The target was the KH type-2 domain of small ribosomal subunit protein uS3c from Mesostigma viride.

Target sequence: IRKYLNAKLANAGVARIDIQRKADQVEIEIYTARPGLVVGRTGKGIENLIRDLQDKLRNKRKFRITITYLQ

Starting nanobody, numbered sequentially along the chain: EVQLVESGGGLVQPGRSLTLSCAASGFTFSDYYMGWYRQAPGKQRELVAAIYSPIIMQIDSVRGRFTISRDNAKNSIYLQMNSLRPEDTALYYCARRRRLGDYDPDDAYWGQGTQVTVSS

All structures and outcomes described here are computed predictions, not measurements.

## Step 1: I59T/L100H

I59T/L100H was predicted to weaken binding, so the starting nanobody remained the working design. In CDR2, I59 had rested against target Q71, whereas the smaller threonine only grazed target Y69. In CDR3, histidine traded leucine's contact with target V39 for one with T42. Either loss of nonpolar contact could have been responsible.

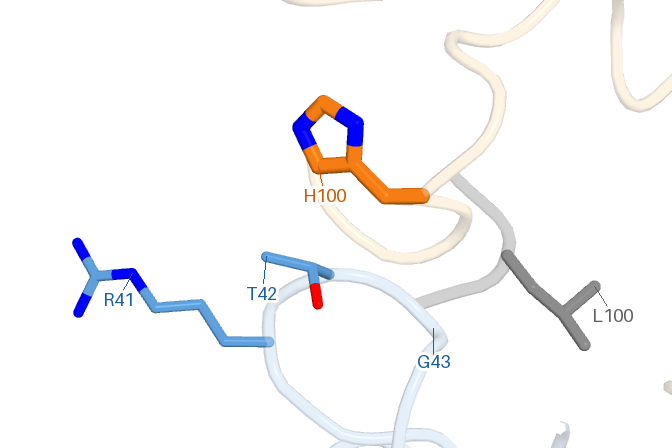
L100H near target R41, T42 and G43 (blue), with the old side chain (gray) overlaid on the pose of the new one (orange). Throughout, dashed lines are the polar contacts of just the one model drawn; the description keeps to bonds found in a majority of the models.

## Step 2: P54V/G101N

P54V/G101N left predicted binding about the same and was not kept. Valine preserved the CDR2 proline's backbone hydrogen bond to target I65 and its contact with F63, but no longer reached I50. In CDR3, a faint contact with target V39 gave way to equally faint ones with R41 and T42.

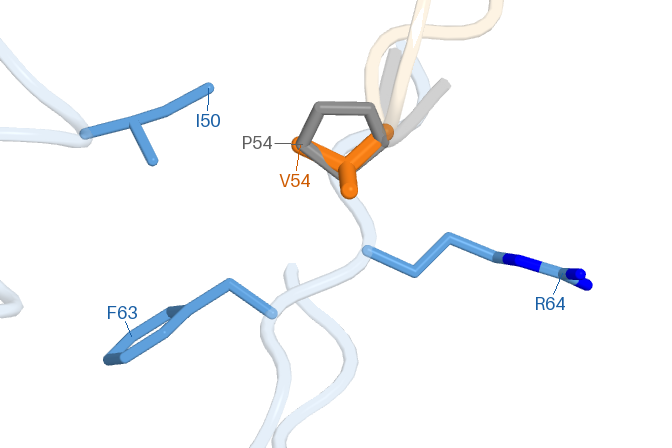
P54V beside target I50, F63 and R64.

## Step 3: M57V/R99Q

With M57V/R99Q, predicted binding hardly changed, and the working design stood. In CDR2, M57 had touched target P35 and I67, while the shorter valine reached only I67. CDR3 residue 99 shifted from target T42 to R41. Elsewhere, binder Q58 lost its packing against target T68, perhaps offset by a new hydrogen bond from framework E46 to target Q71.

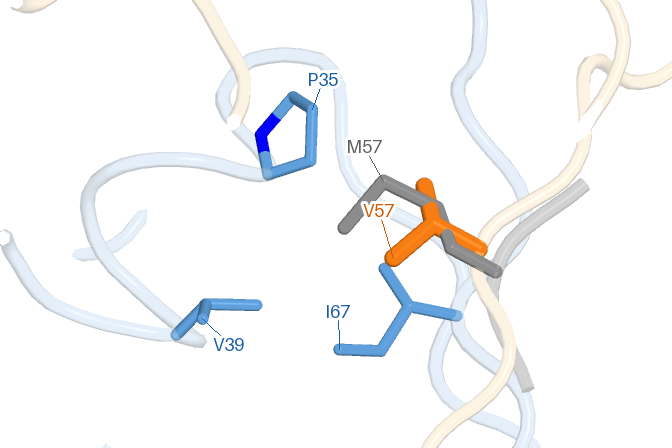
M57V with target P35, V39 and I67.

## Step 4: P54G/R99G

P54G/R99G was predicted to bind about as well as the working design and was set aside. G54 gave up contact with target I50 and F63 but held the backbone bond to I65, and G99 merely brushed target T42. Binder M57 gained contact with target V39. Neither removed side chain appeared essential.

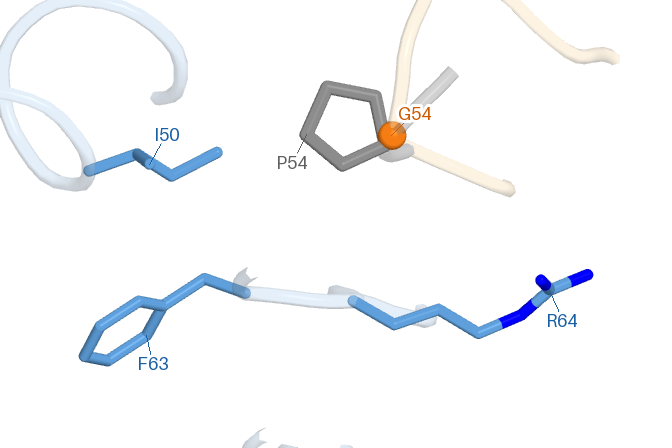
P54G near target I50, F63 and R64.

## Step 5: P54G/Y103F

P54G/Y103F made no appreciable difference to predicted binding and was not adopted. G54 again kept only its backbone bond to target I65, and binder M57 again reached target V39. In CDR3, Y103 had only skimmed target P35 and G36, so little seemed lost when phenylalanine made no lasting contact.

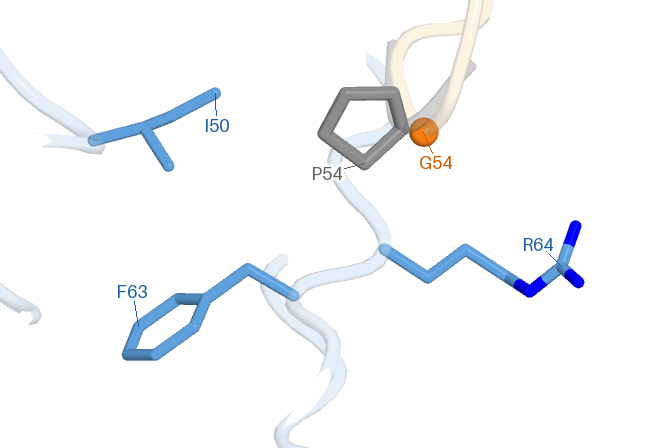
Target I50, F63 and R64 around the P54G mutation.

## Step 6: I56M/R99Q

Predicted binding stayed level with I56M/R99Q, so neither mutation was retained. In CDR2, methionine kept isoleucine's backbone bonds to target I65 and I67 and its contact with T66, but lost R64. Q99 lay against target T42 as arginine had, while binder P54 slipped off target I50.

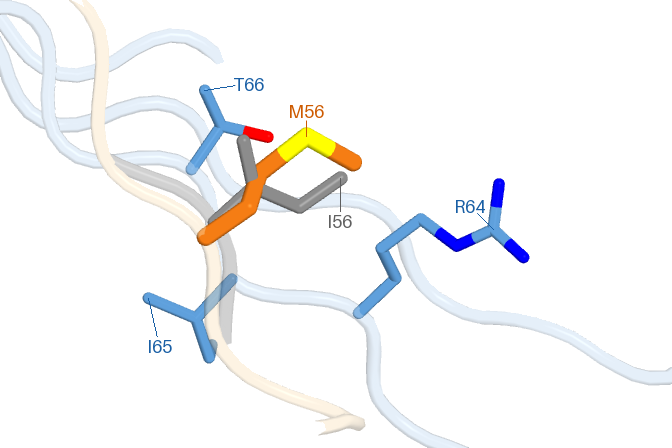
I56M alongside target R64, I65 and T66.

## Step 7: I56N/Y103T

I56N/Y103T was predicted to bind worse and was dropped. N56 kept the backbone bonds and added a hydrogen bond to target T66, but lost R64. T103 settled against target Y69, while binder P54 and Q58 lost packing against target I50 and T68, respectively. Since methionine had been tolerated, position 56 may prefer a nonpolar side chain, though Y103T could also have contributed.

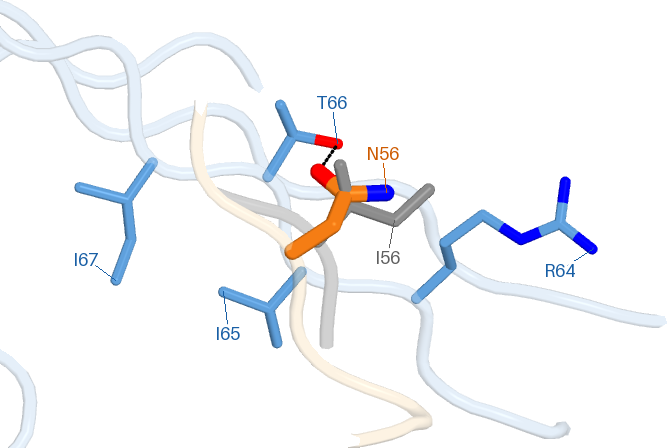
I56N against target R64, I65, T66 and I67.

## Step 8: M57R/Y103P

M57R/Y103P was predicted to weaken binding greatly and was discarded. The nanobody could not be placed reliably on the target, leaving no new contacts to interpret. Arginine may have been poorly suited to the nonpolar site that methionine had occupied by target P35 and I67, or proline may have altered CDR3.

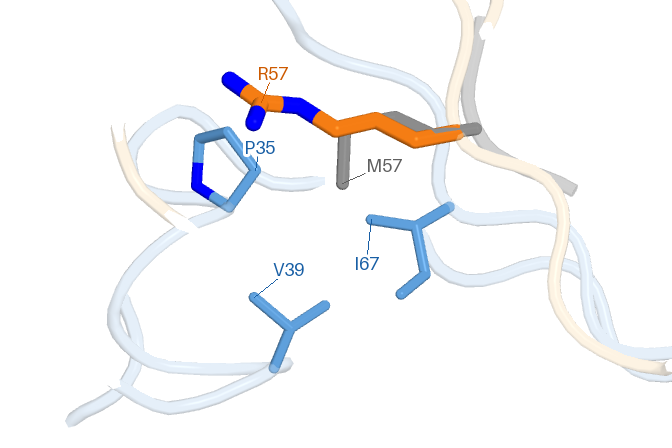
M57R and target P35, V39 and I67.

## Step 9: P54Q/Q58R

P54Q/Q58R was predicted to strengthen binding and became the working design. Binder Q54 reproduced proline's contacts. Further along CDR2, R58 lost glutamine's packing against target T68 but kept the hydrogen bond to it, the contact with T66 and the backbone bonds to I67 and Y69. Its long, positively charged side chain also formed a salt bridge with target E29. That was a plausible source of the gain, although Q58R was not tested alone.

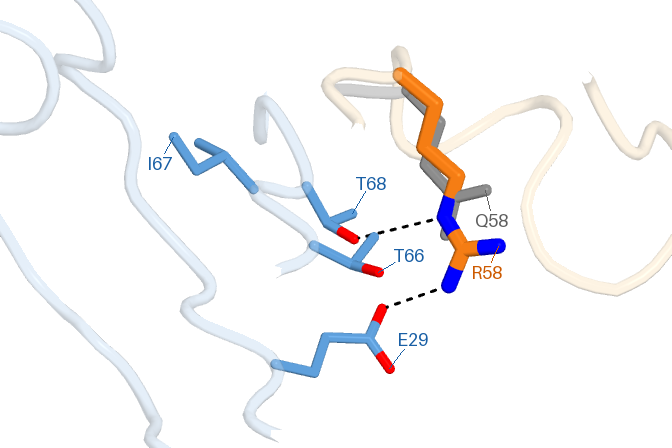
Q58R with target E29, T66, I67 and T68.

## Step 10: R58Q/I59G

R58Q/I59G was predicted to bind worse, so the working design kept R58 and I59. Restoring glutamine removed the salt bridge to target E29 while sparing the backbone bonds. Isoleucine had leaned on target Y69 and Q71, whereas glycine scarcely reached Y69. Both the lost charge pair and the lost packing may have mattered.

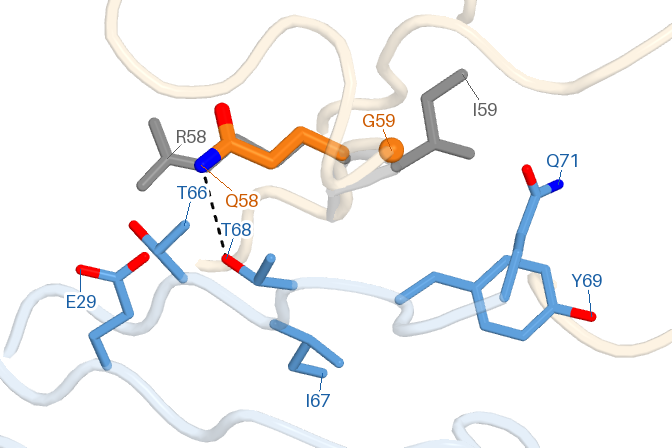
R58Q/I59G near target E29, T68, Y69 and Q71.

## Step 11: M57R/G101N/A108I

M57R/G101N/A108I was predicted to bind far worse and was not carried forward. M57 had nestled among target P35, V39 and I67, but arginine touched only P35. N101 gained a hydrogen bond to the backbone of target R41, and binder I56 contacted target R64. CDR3 residue 108 had no stable contact before or after. This second large setback involving M57R suggested that the nonpolar patch accommodates a charge poorly.

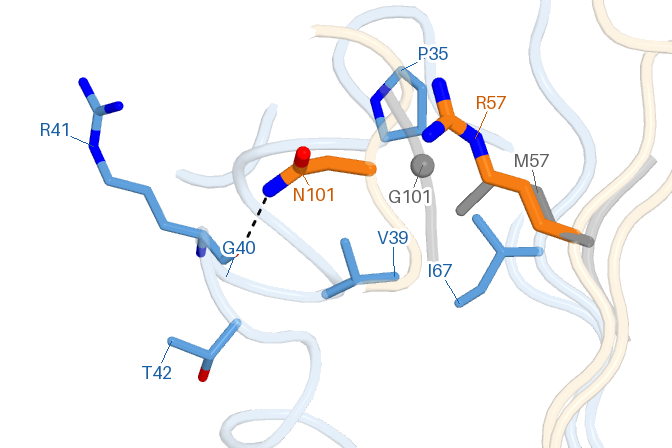
G101N and M57R among target P35, V39, R41 and I67.

## Step 12: I55V/G101Y

I55V/G101Y was predicted to bind better, and both mutations entered the working design. In CDR2, V55 retained isoleucine's contacts with target I46 and I50 and added I65. Where G101 had made no lasting contact, tyrosine lay against target P35, G36 and Y69, a surface suited to a broad aromatic ring. Binder R99 gained a hydrogen bond to the backbone of target R41, while binder I56 lost target T66. The added packing probably helped, but the two mutations' shares could not be separated.

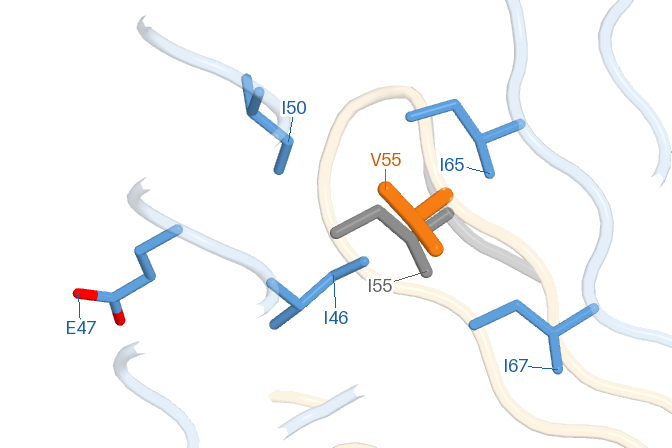
I55V surrounded by target I46, I50, I65 and I67.

## Step 13: S53D/R97S

S53D/R97S was essentially neutral for predicted binding and was left out. In CDR2, S53 had only grazed target I50, and aspartate made no persistent contact. CDR3 residue 97 did not engage the target in either form. Binder I56 regained target T66 as binder V55 lost target I65.

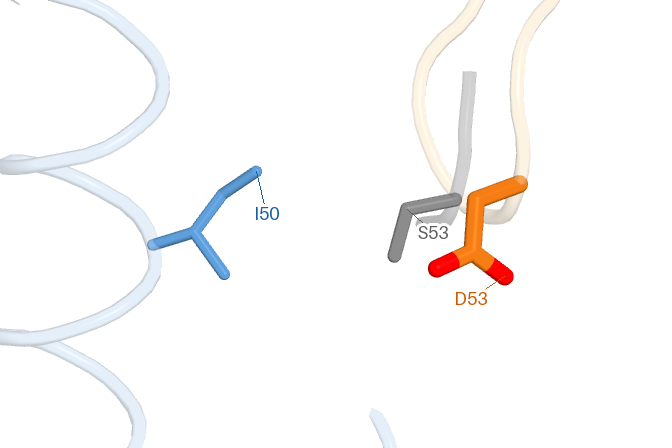
S53D near target I50.

## Step 14: R99S/L100I

R99S/L100I yielded much the same predicted binding, leaving the working design unchanged. Serine lost arginine's hydrogen bond to target R41 and only brushed T42 and G43, again suggesting that position 99 was permissive. I100 preserved leucine's nonpolar contact with target V39.

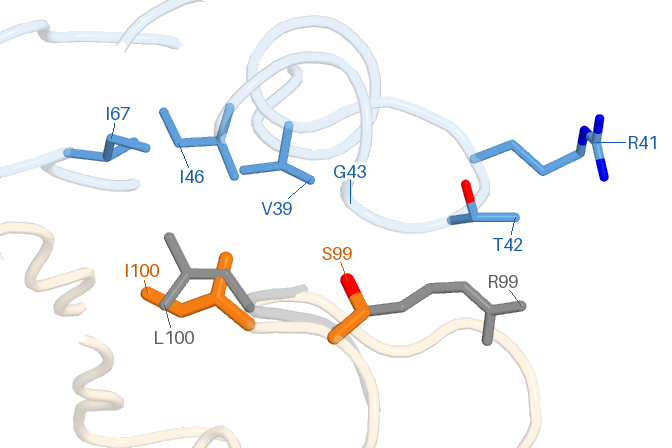
R99S/L100I with target V39, R41, T42 and G43.

## Step 15: M57F/R97S/Y103P

M57F/R97S/Y103P was predicted to strengthen binding, and all three mutations joined the working design. F57 kept methionine's contacts with target P35 and I67 and extended to Y69. S97 remained uninvolved, and P103 gave up tyrosine's packing and hydrogen bond at target G36. Binder I56 and Y101 gained contacts with target T66 and V39, respectively. Phenylalanine may have filled the nonpolar patch more fully, though indirect effects of the CDR3 mutations could not be excluded.

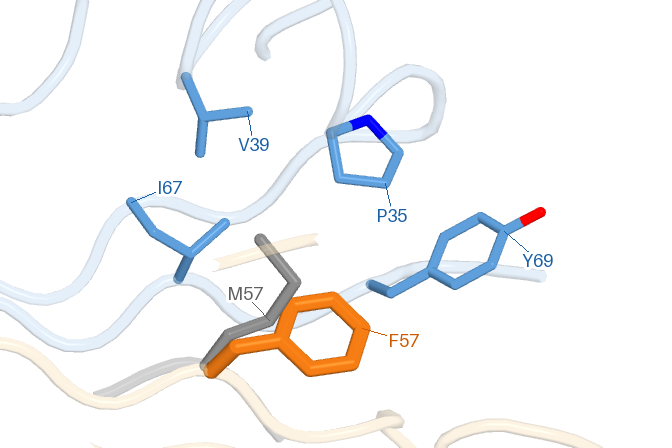
M57F among target P35, V39, I67 and Y69.

## Step 16: Y33N/F57A

Y33N/F57A was predicted to weaken binding sharply and was rejected. In CDR1, Y33 had hydrogen-bonded to target E47, whereas asparagine only skimmed T42. Alanine reduced F57's broad contact to a light touch on target I67. Binder Q54, V55 and I56 also lost contacts with target F63, I50 and R64, respectively, suggesting a loosening of CDR2 that outweighed binder R99's new packing against target R41.

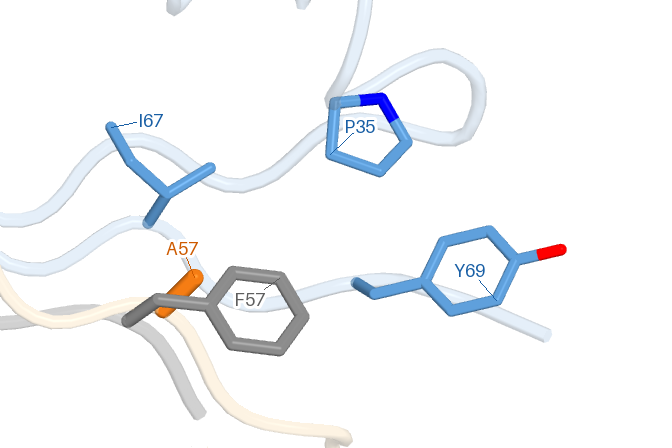
F57A beside target P35, I67 and Y69.

## The resulting design

The best design came from step 15 and carried P54Q/I55V/M57F/Q58R/R97S/G101Y/Y103P. It was predicted to bind far better than the starting nanobody.

Final sequence: EVQLVESGGGLVQPGRSLTLSCAASGFTFSDYYMGWYRQAPGKQRELVAAIYSQVIFRIDSVRGRFTISRDNAKNSIYLQMNSLRPEDTALYYCARSRRLYDPDPDDAYWGQGTQVTVSS

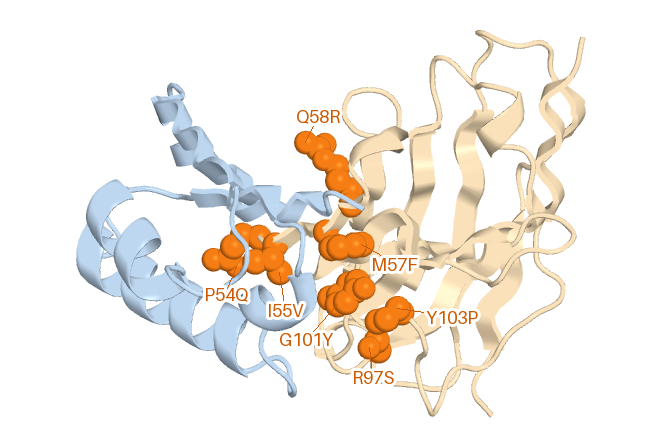
The final complex, with the target pale blue, the binder pale orange and side chains that differ from the start as orange spheres.

The predictions favored a binder whose residues 54, 56, 58 and 60 paired, backbone to backbone, with the target strand at I65, I67 and Y69. Along that segment, they favored nonpolar side chains at binder positions 55, 56 and 59, phenylalanine at 57 against target P35, I67 and Y69, and arginine at 58 within reach of target E29. In CDR3, the preferred design placed an aliphatic residue at 100 against target V39 and tyrosine at 101 over target P35 and G36. Binder positions 54 and 99 accepted varied side chains.

Because mutations always came in groups, these individual preferences remain inferences. The clearest things to avoid were arginine at binder position 57 and removing the aromatic rings at 33 and 57 together. Combinations that shrank binder I59 or put a polar residue at 56 or 100 were also predicted to bind worse.